Client: The target is a secretion system C-terminal sorting domain-containing protein from Bernardetia: MNISKLIFALIFTLGFTFNSFATNVNTIKDVNEFTTTFSTKINNQATANIQNNQGTVIVTLTNEQGNILQERTITSENIKYTISLESLPKGTYFLQVRGEEKSSYETYYVN

The starting nanobody, numbered sequentially along its chain, is: QVQLQQSGGGLVQAGGSLRLSCAASGRTSSILSMGWFRQAPGKEREFVGGIIFVGSFKTYADSVRGRFTISRDDAKATVYLQMNSLKPEDTAVYYCATSDQFIQLSSLERYEIWGQGTQVTVSS

Here is the predicted structure of the unmutated complex.
Amino acid sequence: MNISKLIFALIFTLGFTFNSFATNVNTIKDVNEFTTTFSTKINNQATANIQNNQGTVIVTLTNEQGNILQERTITSENIKYTISLESLPKGTYFLQVRGEEKSSYETYYVN
Amino acid sequence: QVQLQQSGGGLVQAGGSLRLSCAASGRTSSILSMGWFRQAPGKEREFVGGIIFVGSFKTYADSVRGRFTISRDDAKATVYLQMNSLKPEDTAVYYCATSDQFIQLSSLERYEIWGQGTQVTVSS
Repeated sequence: MNISKLIFALIFTLGFTFNSFATNVNTIKDVNEFTTTFSTKINNQATANIQNNQGTVIVTLTNEQGNILQERTITSENIKYTISLESLPKGTYFLQVRGEEKSSYETYYVN
Repeated sequence: QVQLQQSGGGLVQAGGSLRLSCAASGRTSSILSMGWFRQAPGKEREFVGGIIFVGSFKTYADSVRGRFTISRDDAKATVYLQMNSLKPEDTAVYYCATSDQFIQLSSLERYEIWGQGTQVTVSS
């Protein structure tokens, strides 16, 4: 058996192990551990308080049919992002803060 | 990561009923929106109906409203499409699709994960 065939077989076996190892190396990248807290509705405003953001998060306001009413990209480390619900039709709205690996949302009702 | 497995299709006579299943696995708690689509031979894929899981908002295409119903079993991470009063024009491959965002349910381009499709054939 020539050496290149042996090395090829070892690479396949080690490649499976290295694939798990390489996947672990790829998962070492910094994880954005931002946190979000949402306000209750005050003065027809909704607030997402984003803290410890070390990357990019996207804030969206949607109605209950899924129409995007507002969308913003946030790179600030700490921000209280406020959206006016004034002038919106009566109904249910979702405020979502979405990062690469996690998201959270809050439901707001307009009467 | 989310994966979708479909089942429940087949051949049925006009006026009959079928129930399609779309079972999710993986990070199923991330799923916020789900849609059912269908594609008949020679036609573009079209919206059938969908659900936003928070508050269970549902909507349907006009062609199926009143005949089709979406339901869910959260314990099984499965969504169903109950199809009643089936017509030959309902013959198509049916697909389920999901998103981890709140989306407009009829917007085919907004779905990230798709099931493999299941054939429904309605004979006269």

Consultant: Structures and outcomes alike are computed, not measured, with binding judged from the predicted interfaces.

Client: The first trial makes binder substitutions V54I and F102R. V54, in CDR2, packs against target F94 and Y105; F102, in CDR3, touches both plus T62 and Q96. Before I order it, does this hurt binding?

Consultant: Yes, predicted binding suffers badly, and no reliable pose emerges. Charged arginine probably suits that aromatic patch poorly, though V54I may contribute.

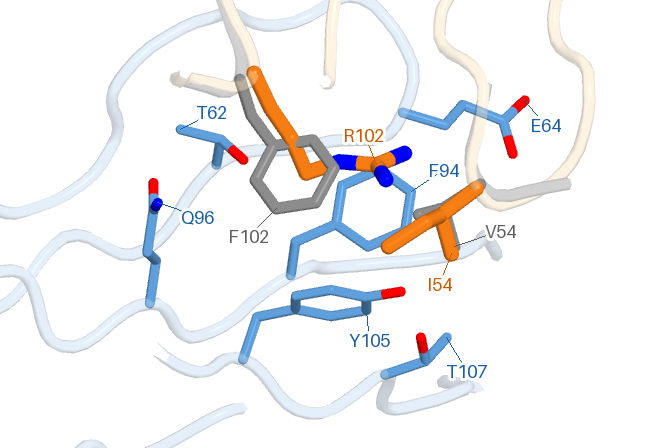
F102R and V54I overlaid on the template pose near target F94 and Y105, with old side chains gray, new ones orange and target residues blue. Here and below, any dashes link polar atoms that lie close in one sampled model; a bond that most other predictions lack is treated as absent in the text.

Client: What verdict would you give D100T with Q101A in CDR3? D100's backbone hydrogen-bonds to target Q96, and Q101 rests against target R98.

Consultant: Favourable; predicted binding goes up, making this the template. Both contacts survive as the pose shifts. Binder F102 gains a backbone bond to target Q96, while binder I52 leaves target F94. The compact side chains may let the loop settle better.

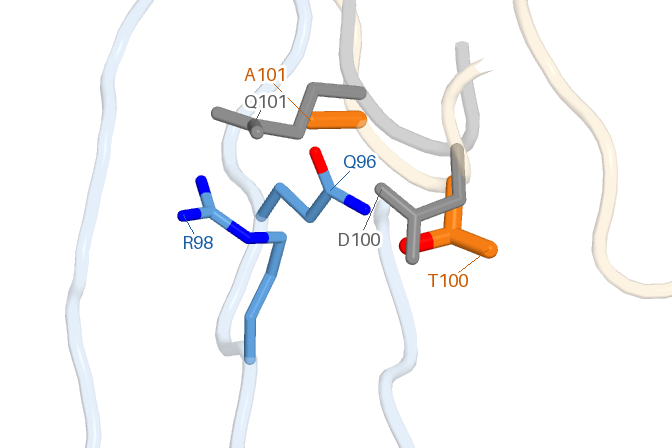
D100T and Q101A beside target Q96 and R98.

Client: In CDR1, R27 grazes target E101 and L32 contacts target Y105; in CDR2, I52 meets target Q65. Is binding lower or higher after R27K, L32F and I52K?

Consultant: Much lower in the prediction, with no dependable pose. Crowding from phenylalanine or a partly buried lysine could be responsible.

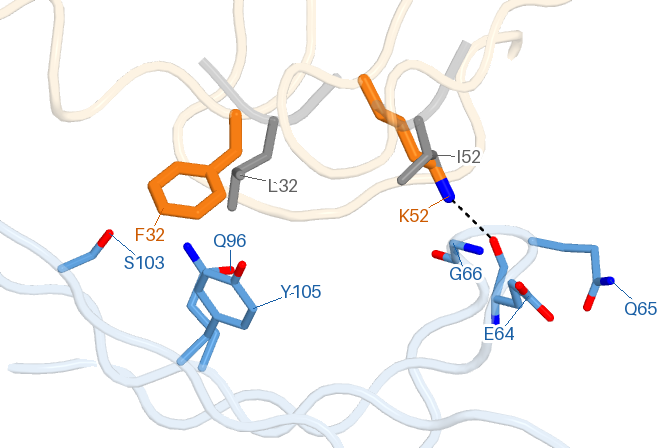
I52K and L32F with target E64, Q65 and Y105.

Client: CDR2's F57 lies against target Q65, and CDR3's Q104 bonds backbone to backbone with target G66. How do F57K and Q104R affect thermodynamic favourability?

Consultant: It is predicted to go down. R104 keeps that bond and adds one to target N67, but K57 only brushes target E64, and binder I52 loses target Q65. The lost packing may outweigh the new bond.

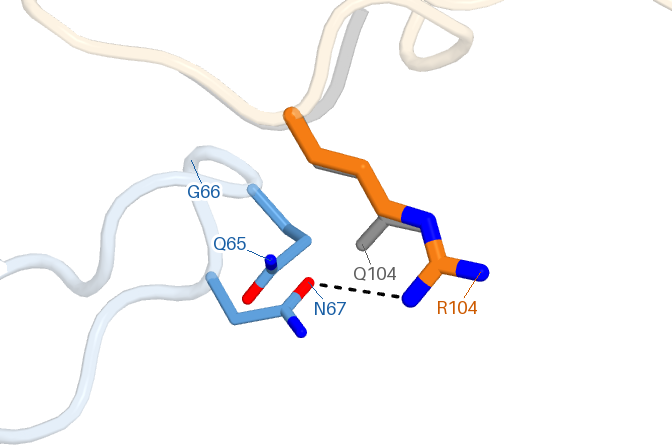
Q104R beside target Q65, G66 and N67.

Client: Would you expect R27K with F102L to loosen the hold? R27 skims target E101, while F102 sits among target T62, F94, Q96 and Y105.

Consultant: Yes, the modelled hold loosens greatly, leaving no credible pose. Leucine is hydrophobic but may lack the broad, flat face this patch needs.

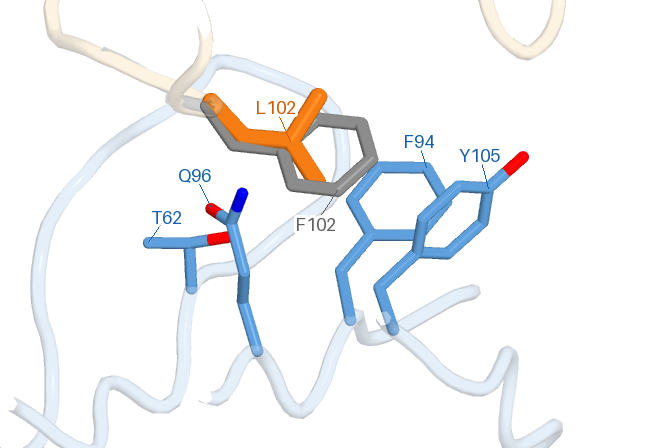
F102L overlaid on the template pose, among target T62, F94, Q96 and Y105.

Client: Does it hurt to combine L32V, F57K and Q104R? The old residues contact target Y105, Q65 and G66, respectively.

Consultant: No, it helps predicted binding, and becomes the template. V32 retains target Y105, R104 bonds to target G66 and N67, and K57 now packs against target E64, although binder I52 again loses target Q65. Only L32V distinguishes this from trial four, so it makes the difference here, perhaps by allowing a closer fit.

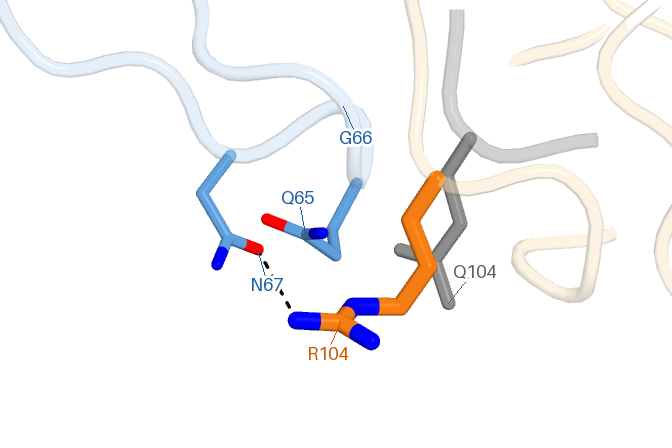
Q104R with target Q65, G66 and N67.

Client: What is your verdict on T100Q and I103E in CDR3? T100's backbone bonds to target Q96; I103 lightly touches target Q65 and G66.

Consultant: Strongly unfavourable; predicted binding drops and no convincing pose remains. A longer side chain and a new charge, both near binder F102, may unsettle the loop.

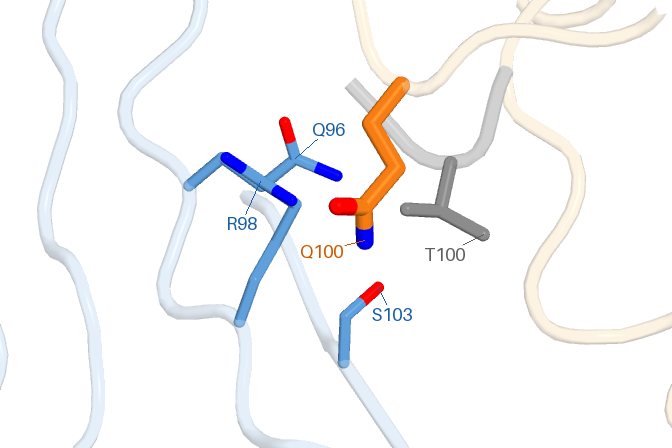
T100Q overlaid on the template pose, near target Q96, R98 and S103.

Client: F102 covers the target's F94 patch, R104 bonds to target G66 and N67, and CDR3's R110 grazes target I68. Is binding lower or higher with F102L, R104Y and R110L?

Consultant: Far lower, as computed, without a trustworthy pose. Losing the phenylalanine is again my suspect, though the arginines could matter too.

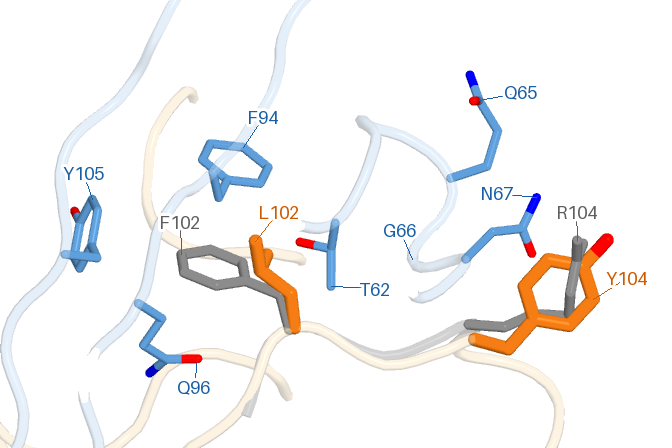
F102L and R104Y overlaid on the template pose, near target N67, F94 and Y105.

Client: How is favourability affected by S29D in CDR1, G55T in CDR2 and L108P in CDR3? None of the old residues makes steady target contact.

Consultant: It goes up in the prediction, so all three join the template. T55 reaches target F94, plausibly extending the packing, although binder R104 loses its backbone bond to target G66. D29 and P108 make no lasting contact, so any effect is probably indirect.

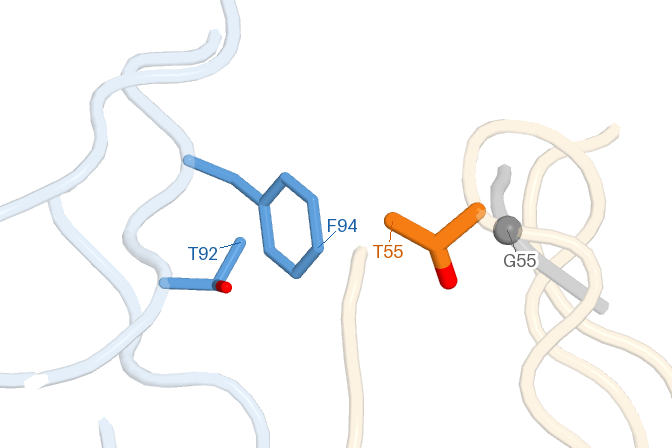
G55T beside target T92 and F94.

Client: Would I103M and R104G loosen the hold? I103 brushes target Q65 and G66, and R104 hydrogen-bonds to target N67.

Consultant: Yes, the predicted hold loosens sharply. M103 reaches target T60 and I68, and G104 restores the backbone bond to target G66. However, the N67 bond goes, as does binder R27's salt bridge to target E101. Glycine's flexibility may disturb the wider fit.

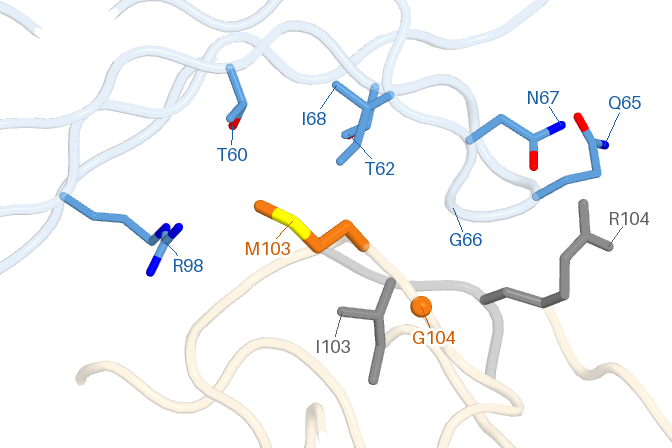
I103M and R104G with target T60, G66, N67 and I68.

Client: K57 leans on target E64, and F102 on target T62, F94, Q96 and Y105. Before I order K57R with F102Q, does it hurt binding?

Consultant: Yes, predicted binding suffers heavily, with no reliable pose. K57R preserves the charge, so swapping a ring for a polar amide seems the likelier cause.

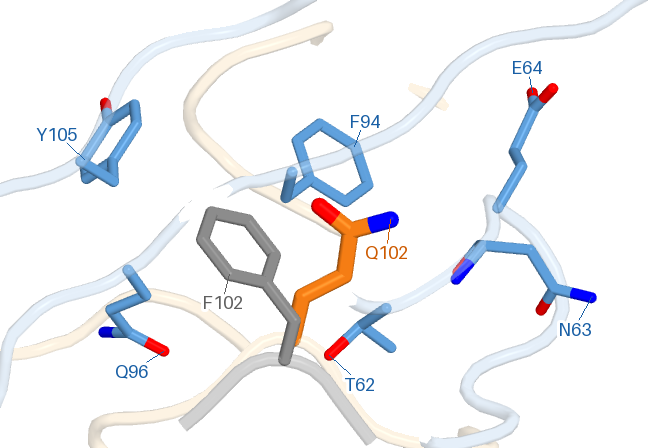
F102Q overlaid on the template pose, near target T62, F94, Q96 and Y105.

Client: What verdict do V32L and K57S get? V32 contacts target Y105, and K57 target E64.

Consultant: Very unfavourable; modelled binding goes down. L32 still meets target Y105, but S57 loses contact, the pose shifts and binder R27's bridge to target E101 breaks. Serine is probably too short, and the result fits valine's earlier advantage.

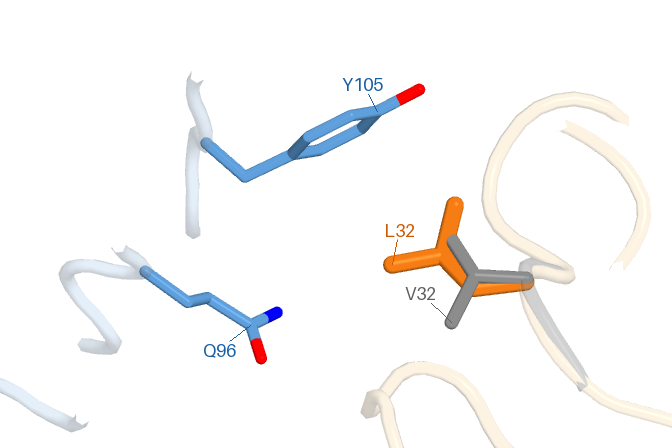
V32L near target Q96 and Y105, with the old binder overlaid on the new pose.

Client: CDR1's S30 skims target K102 and S103, A101 contacts target R98, and R104 bonds to target N67. Is binding lower or higher after S30I, A101D and R104M?

Consultant: Predicted binding is much lower. D101 forms a salt bridge with target R98, but I30 makes no steady contact and M104 only grazes the target. Binder R27 loses target E101, and binder F102 its backbone bond to target Q96. One new charge pair apparently cannot offset those losses.

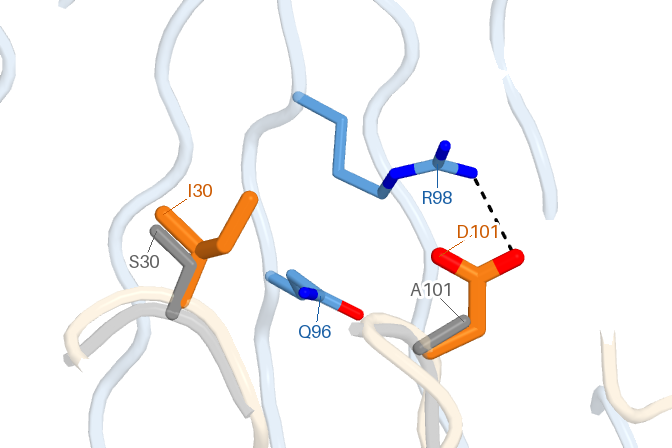
A101D and S30I with target Q96 and R98, the old binder overlaid on the new pose.

Client: How do A101G, F102Y and I103Y affect favourability? A101 touches target R98, F102 the target's aromatic patch, and I103 just reaches target Q65 and G66.

Consultant: It falls steeply in the prediction, and no dependable pose appears. Tyrosine's hydroxyl may not fit at 102, but both neighbours change too, so I cannot single it out.

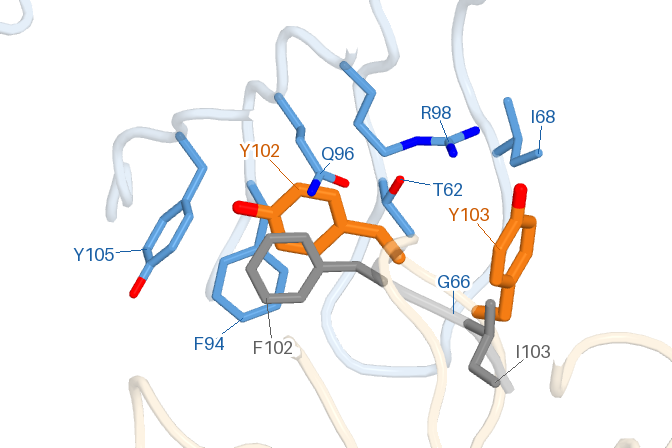
F102Y and I103Y overlaid on the template pose, near target T62, I68 and F94.

Client: V54 and F102 both press on target F94 and Y105. Would V54R with F102L loosen the hold?

Consultant: Yes, drastically in the model, leaving no credible pose. Adding charge while removing a ring probably undermines the hydrophobic centre from both sides.

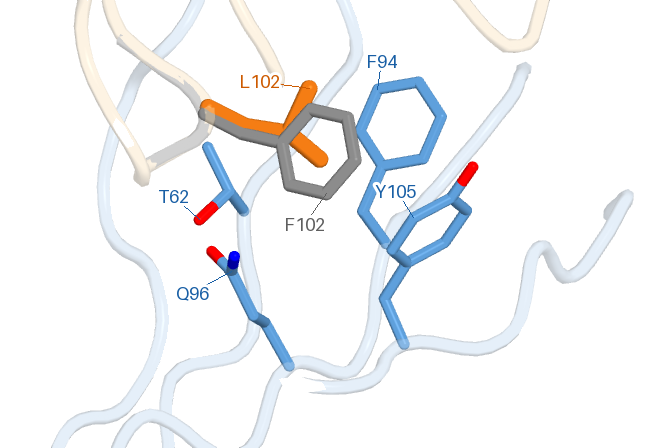
F102L overlaid on the template pose, beside target F94, Q96 and Y105.

Client: R27 hydrogen-bonds and salt-bridges to target E101, and T100's backbone bonds to target Q96. Do R27I and T100I hurt binding?

Consultant: Yes, predicted binding suffers. I100 keeps its bond and adds contacts with target S103 and E101, and binder S30 also bonds to target S103. But I27 loses contact, and binder E112's salt bridge to target R98 disappears. Losing both charge pairs likely outweighs the gains.

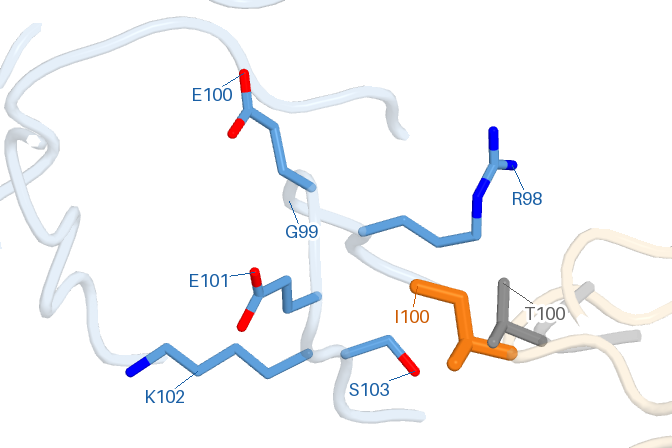
T100I with target R98, E101 and S103.

Client: And your verdict on M34A with R110L? CDR1's M34 has no steady target contact, and R110 only brushes target G66 and I68.

Consultant: Favourable; predicted binding rises, and this becomes the template. Neither new residue steadily touches the target, so the contacts do not explain the gain.

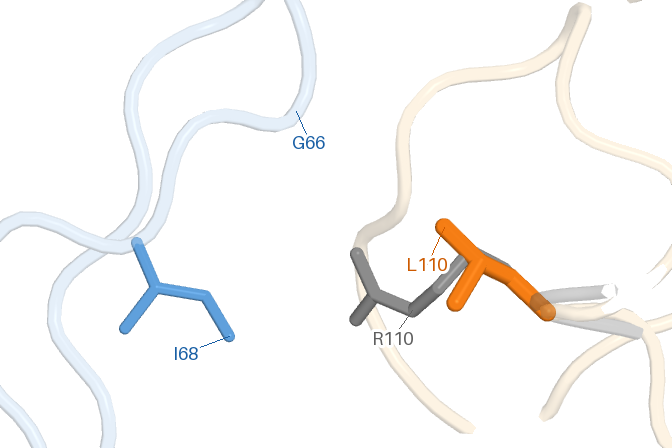
R110L near target G66 and I68.

Client: I52 packs against target E64 and F94, and V54 against target F94 and Y105. Is binding lower or higher after I52M and V54N?

Consultant: Far lower, as predicted. N54 keeps both contacts, but M52 only skims its neighbours and binder K57 loses target E64. Branched hydrophobic side chains probably fit here better than flexible methionine or polar asparagine.

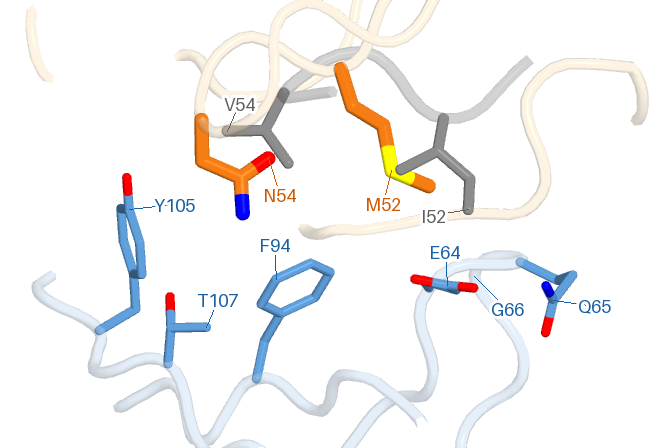
V54N and I52M with target E64, F94 and Y105.

Client: Which design comes out best?

Consultant: The template from trial seventeen, predicted to bind far better than the start, with a confidently modelled interface. It carries S29D, L32V, M34A, G55T, F57K, D100T, Q101A, Q104R, L108P and R110L.

Its sequence is: QVQLQQSGGGLVQAGGSLRLSCAASGRTDSIVSAGWFRQAPGKEREFVGGIIFVTSKKTYADSVRGRFTISRDDAKATVYLQMNSLKPEDTAVYYCATSTAFIRLSSPELYEIWGQGTQVTVSS

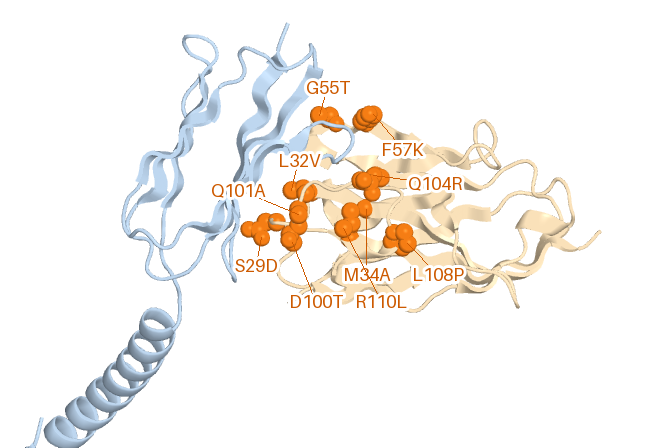
The final complex, target pale blue and binder pale orange, with changed side chains as orange spheres.

Client: What does this target want from a binder?

Consultant: The predictions favour snug, largely hydrophobic packing over target F94 and Y105, supplied by binder F102, V32, I52, V54 and T55. Every variant replacing F102 loses its pose, though each also carries other substitutions.

They also favour compact T100 and A101 in the binder, with the backbones of T100 and F102 bonding to target Q96. Around that centre, complementary charges appear useful: binder R27 with target E101, binder E112 with target R98, and binder K57 against target E64.

They argue against charged or strongly polar replacements at binder positions 52, 54 and 102, extra bulk at 32, and gaining one new contact at the cost of several established ones.